The target is a bacterial TlpA family protein disulfide reductase: MNSGTRGQRRFFLGALLCCLLQSAWAFKEGAPAPAVEAKTLDGKSFKLSGEMGRVVIVNFWASWCAPCRQEMPALESYYQLHKAEGLRVLAISMDEPADDATVRELMRAYGFPAALQRDADFKAYGRIWRMPMTFVIDRQGVLRKDGSVGEPKVDLPLLEKIVTPLLQAAN

The starting design is a nanobody: DVQLVESGGGVVQPGGSLRLSCVASGYTFSLYSMGWYRQAPGKEREKVAHIFTGGTTYYADSAKGRFTISRDESKNTVYLQMNSLRPEDTAAYYCRAHDDFIFISYWGQGTLVTVSS

This is the structural model for those sequences.
């Protein structure tokens, strides 16, 4: 009468292994990028899974974050130069609802898509514990820049170093 | 922890002026960006002005040209100078502090501004 105990142990062990494997890929450069999807401020849908063949920048920012605000002109300039070359950008605002109007006002100056955090699913990125964070995903959906490590802020030289080779690479 | 105490609210006639103060207690005031928010009766809380750690500013469209945010590092204080006040500026005004790099923020308790004849 101990068959239930054996089933629980095998099930528990298998579930633990699945969780560990999934966690190992979330922030590993060279592995598949974490999933993200959102409804953008203009009401359109953005899903990373629908962006295969494109280079994708996922940026986490907030309206109150000075270094986030300082990097946005460079990100905008880079986006405008390269959007026709298969570059996509999603900027997820980590602002709380009291700043939603501010986020909308700020984003009128920029052409790249943005989303409010409540309209985005980024659970696979874990806790967004600092800002800015900028993730770069290649045309094959592989994570090439982990925004949670190193220098938080991006600029044009860094974007040209990291992103431009990915845009120029063959599919 | 940072604690924020607002003052300077009161009753003023249309066209009048008020200066709100927000005194932060705690060290490392220079690491925080500061904002002023307001909540009118029956409305959602909204940002009015913000001053970043580098000293640049942001103003909501409703505040531009009339309100000025500033900070005094020596007094750990953020100010909101409110000029040309209108009845629609009547609200509770709240100070907020944000850490630029991590998700820690603090709210003050608020100060009431009433603009009426």

Residues are numbered sequentially along each chain, not by an antibody scheme. All structures here are predictions, and every verdict on binding is computed from them rather than measured.

The nanobody gathers Ser33, His50, Phe52, His98 and Phe103 around the target's loop residue Trp64. Its framework residues Tyr37 and Lys47 meet the target's Asp99, while its Tyr58 rests on the target's helical Thr102 and Leu106.

What happens when Arg96 in the binder's CDR3 goes to Ala? The mutation is predicted to be beneficial, and this candidate becomes the incumbent, the design to beat. Arginine formed salt bridges with the target's Glu96 and Asp99, whereas alanine has no steady contact. Elsewhere some contacts go, but the binder's Lys64 pairs with the target's Glu105, and Phe103 gains a backbone hydrogen bond to the target's Trp129. Removing the long side chain may let the binder settle differently.

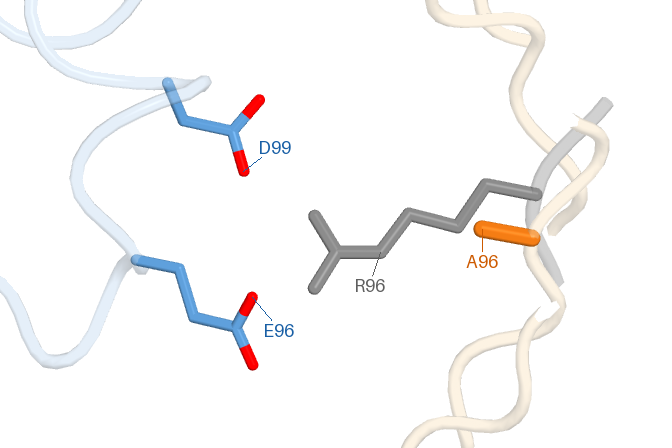
Arg96 to Ala near the target's Glu96 and Asp99, with the old side chain gray, the new orange and target residues blue. Throughout, dashed lines are the polar contacts of just the one model drawn; a bond that most other predictions lack is treated as absent in the text.

How does Tyr58 to Phe in CDR2 fare alongside His98 to Phe in CDR3? The candidate scores below the incumbent. Phe58 lies against the target's Thr102, Glu105 and Leu106 but lacks the hydroxyl for hydrogen bonds to the first two, a plausible cost. Phe98 touches the target's Trp64 as histidine did.

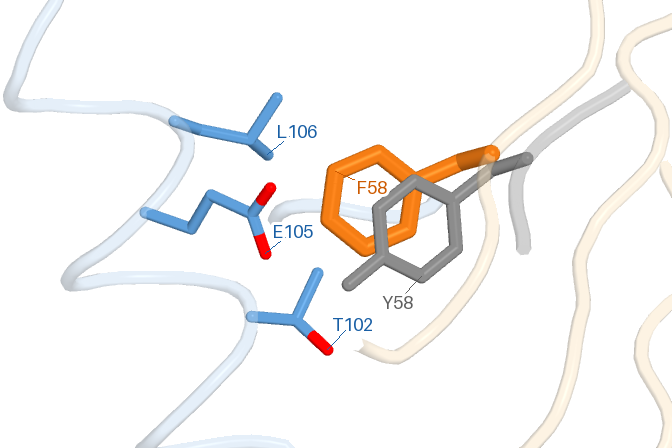
Tyr58 to Phe, with the target's Thr102, Glu105 and Leu106.

And His98 to Phe with Asp100 to Ser, both in CDR3? The predicted effect is strongly negative. These positions lay against the target's Trp64 and Pro67 respectively, and the binder now has no reliable placement.

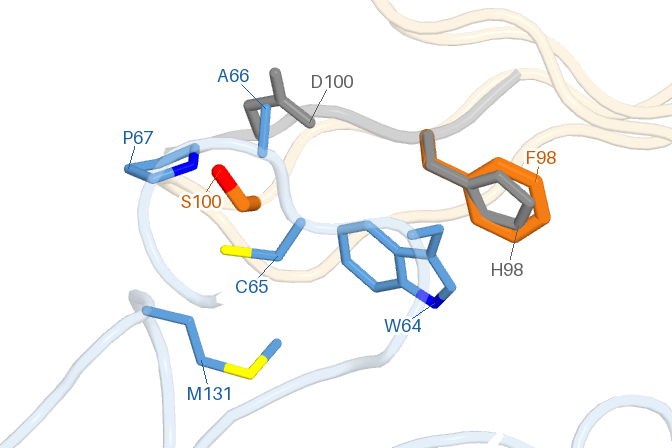
Asp100 to Ser and His98 to Phe, overlaid on the earlier pose, near the target's Trp64, Pro67 and Met131.

What of Ser33 to Asn in CDR1 with Asp100 to Lys? This pair is expected to hurt badly. Ser33 hydrogen-bonded to the backbone of the target's Trp64, and lysine reverses the charge beside its Pro67. The binding mode becomes uncertain, and either change could be responsible.

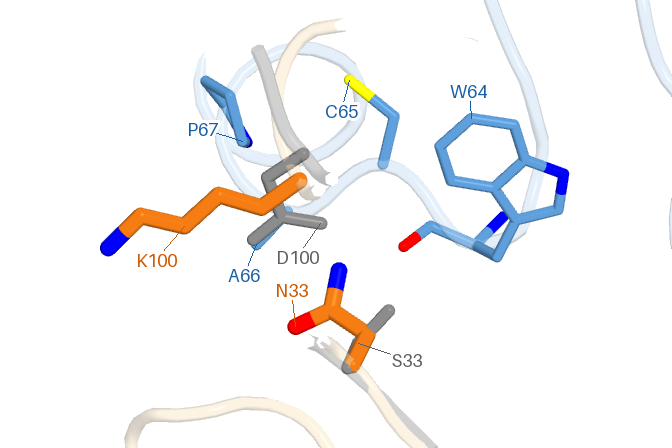
Asp100 to Lys and Ser33 to Asn, overlaid on the earlier pose, beside target residues Trp64 to Pro67.

Suppose Ala96 returns to Arg while Phe101 in CDR3 goes to Glu? The result is predicted to be deleterious. Arg96 recovers its salt bridges, and Glu101 makes a backbone hydrogen bond to the target's Met131, which phenylalanine only grazed. However, Phe103 loses its bond to the target's Trp129, again suggesting that Arg96 disfavors that pairing.

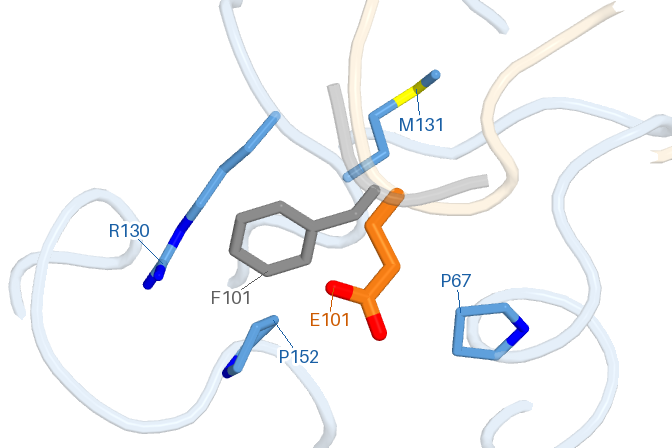
Phe101 to Glu, with the target's Pro67, Arg130, Met131 and Pro152.

Where does Asp100 to Ser with Phe101 to Glu lead? It scores far below the incumbent. Moving the negative charge one place along CDR3, away from the position touching the target's Pro67, leaves no dependable model of the complex.

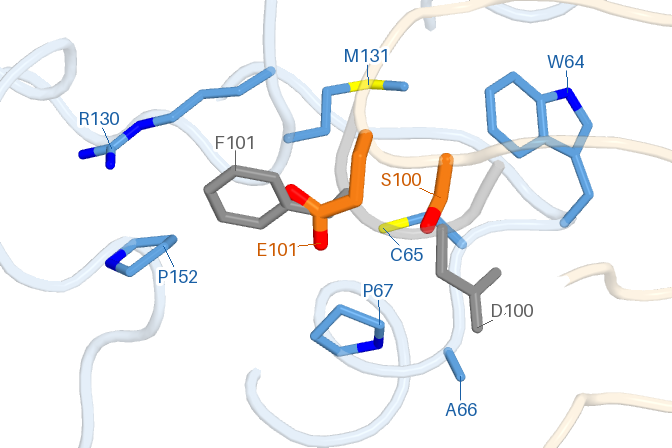
Asp100 to Ser and Phe101 to Glu, near the target's Trp64, Pro67, Arg130 and Met131.

What if His98 to Phe accompanies Phe101 to Glu? The combination is predicted to be very damaging, with no settled position on the target. Each mutation appeared earlier in a candidate that still docked, so the old contacts do not explain this.

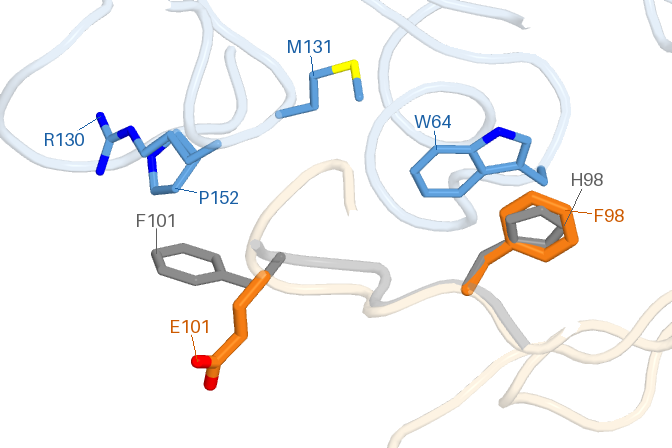
Phe101 to Glu and His98 to Phe, overlaid on the earlier pose, with the target's Trp64, Arg130, Met131 and Pro152.

What does Asp100 to Lys do alone? Its predicted effect is sharply negative. Aspartate sat against the target's Pro67, and this single swap makes the whole placement doubtful. Lysine's length or positive charge may be unwelcome there.

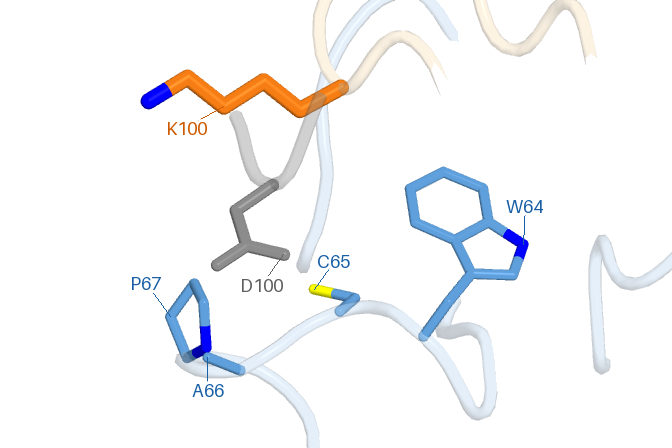
Asp100 to Lys, beside the target's Trp64, Cys65, Ala66 and Pro67.

How about Thr53 to Phe in CDR2 with the binder's Asp99 to Glu in CDR3? The candidate scores well below the incumbent and finds no convincing orientation. The original residues only brushed the target's Ala66 and Trp64 respectively, so contacts offer little explanation.

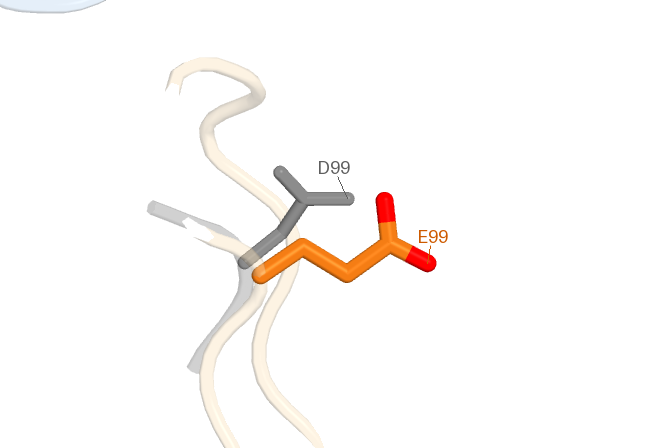
The binder's Asp99 to Glu, with no target residue near enough to draw.

And Thr53 to Val with His98 to Trp? These are expected to hurt greatly, and the docking is again uncertain. Valine removes a hydroxyl near the target's Ala66, and tryptophan might crowd its Trp64, but the effects cannot be separated.

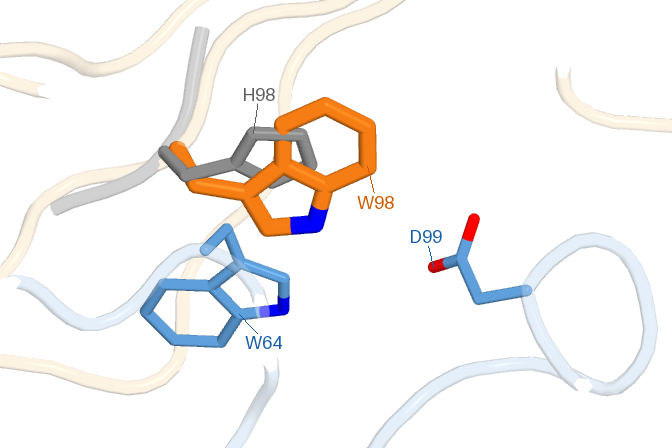
His98 to Trp, with the target's Trp64 and Asp99.

What comes of Asp100 to Ser by itself? It is predicted to be highly deleterious, leaving no trustworthy pose. Since small, neutral serine fares as poorly as lysine beside the target's Pro67, losing the carboxylate is the likelier problem, perhaps because it shapes CDR3. Losing Asp100 could also account for the earlier pairs that replaced it.

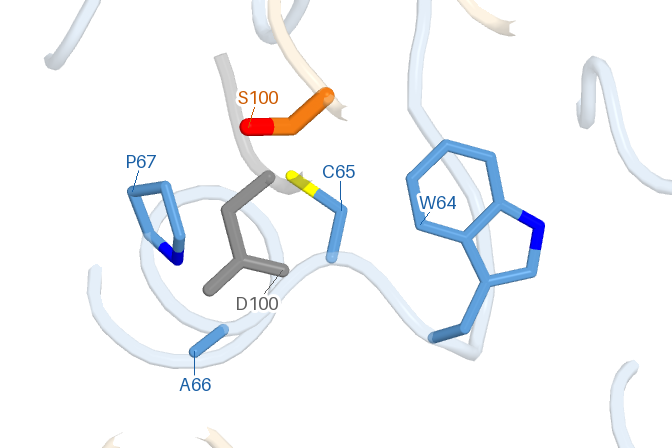
Asp100 to Ser, overlaid on the earlier pose, beside target residues Trp64 to Pro67.

What about Ser33 to Ala with Phe101 to Ser? The predicted effect is heavily negative, with no clear binding mode. Alanine lacks a hydroxyl for the backbone of the target's Trp64, and serine removes a ring near its Arg130 and Met131. Either loss might matter.

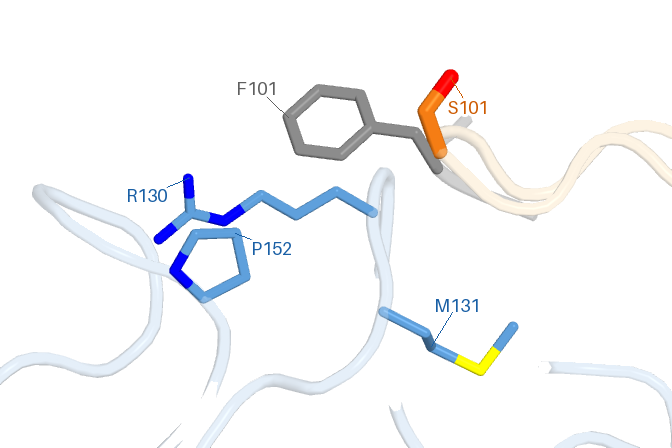
Phe101 to Ser, with the target's Arg130, Met131 and Pro152.

How do Phe52 to Ile and Tyr58 to Glu work together in CDR2? They are predicted to be advantageous, and both pass into the new incumbent. Ile52 keeps the contacts with the target's Trp64, Ala66 and Arg69. Glu58 trades hydrogen bonds to the target's Thr102 and Glu105 for a salt bridge with its Arg69 and packing against its Leu106. Meanwhile the binder's His50 shifts from the target's Trp64 to Ser63. The charge pair plausibly helps, though neither mutation is tested alone.

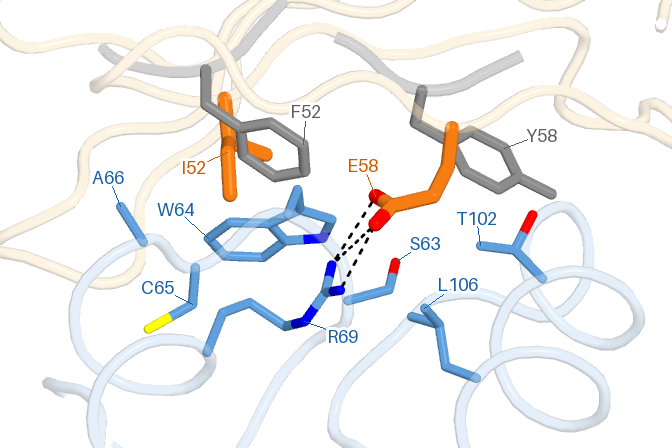
Phe52 to Ile and Tyr58 to Glu, near the target's Trp64, Ala66, Arg69, Thr102 and Leu106.

What follows from Phe101 to Tyr with Phe103 to Met in CDR3? This candidate scores above the incumbent and replaces it. Where Phe101 only skimmed the target's Arg130, Tyr101 lies against its Pro67 and Pro152 and bonds backbone to backbone with its Met131. Met103 retains phenylalanine's contacts with the target's Trp64, Met94, Trp129 and Met131, adding Ile128 and Arg130. The binder's Ile102 now reaches Trp129 too. A flexible, nonpolar chain may fit this patch more closely, though the pair shares the credit.

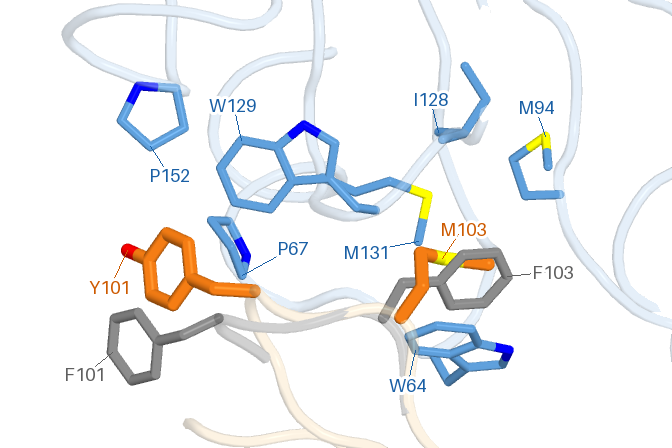
Phe103 to Met and Phe101 to Tyr, among target residues including Trp64, Pro67, Met94, Trp129 and Pro152.

And if Met103 goes to Gln? The mutation is predicted to be severely damaging. Glutamine keeps the backbone bond to the target's Trp129 but packs only against its Met131, and the binder's Ile102 loses its contact. With size roughly unchanged, the polar amide probably suits this greasy patch poorly.

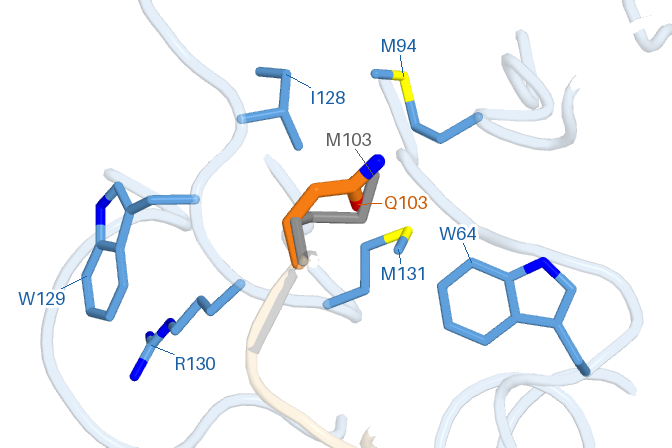
Met103 to Gln, with the target's Trp64, Met94 and Ile128 to Met131.

The best design, predicted to be far better than the start and with a confidently modelled interface, carries Ile52, Glu58, Ala96, Tyr101 and Met103: DVQLVESGGGVVQPGGSLRLSCVASGYTFSLYSMGWYRQAPGKEREKVAHIITGGTTEYADSAKGRFTISRDESKNTVYLQMNSLRPEDTAAYYCAAHDDYIMISYWGQGTLVTVSS

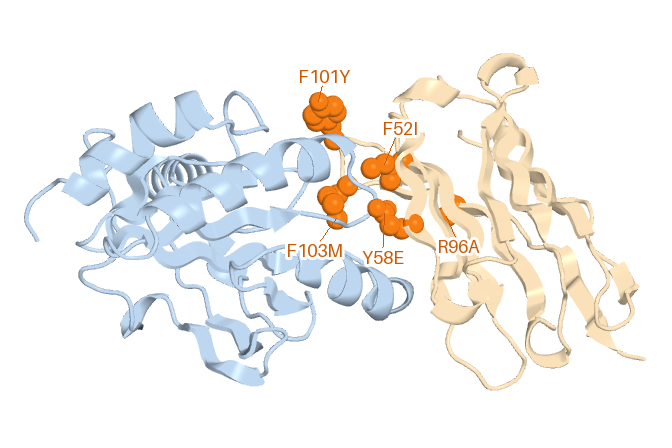
The final complex, target pale blue and binder pale orange, with side chains that differ from the start as orange spheres.

The predictions favor a binder that surrounds the target's Trp64 with Ser33, Ile52 and His98, and holds the target's Asp99 through Tyr37 and Lys47. They favor a nonpolar side chain at binder position 103 for the patch around Met94 and Trp129, an aromatic at 101 against the prolines, an acid at 58 facing Arg69, and aspartate at 100. They disfavor arginine at 96 despite its salt bridges, glutamine at 103, and serine or lysine at 100. Changes at binder positions 33, 53, 98 and 99 appear only in poorly scoring pairs, so the case against them is less certain.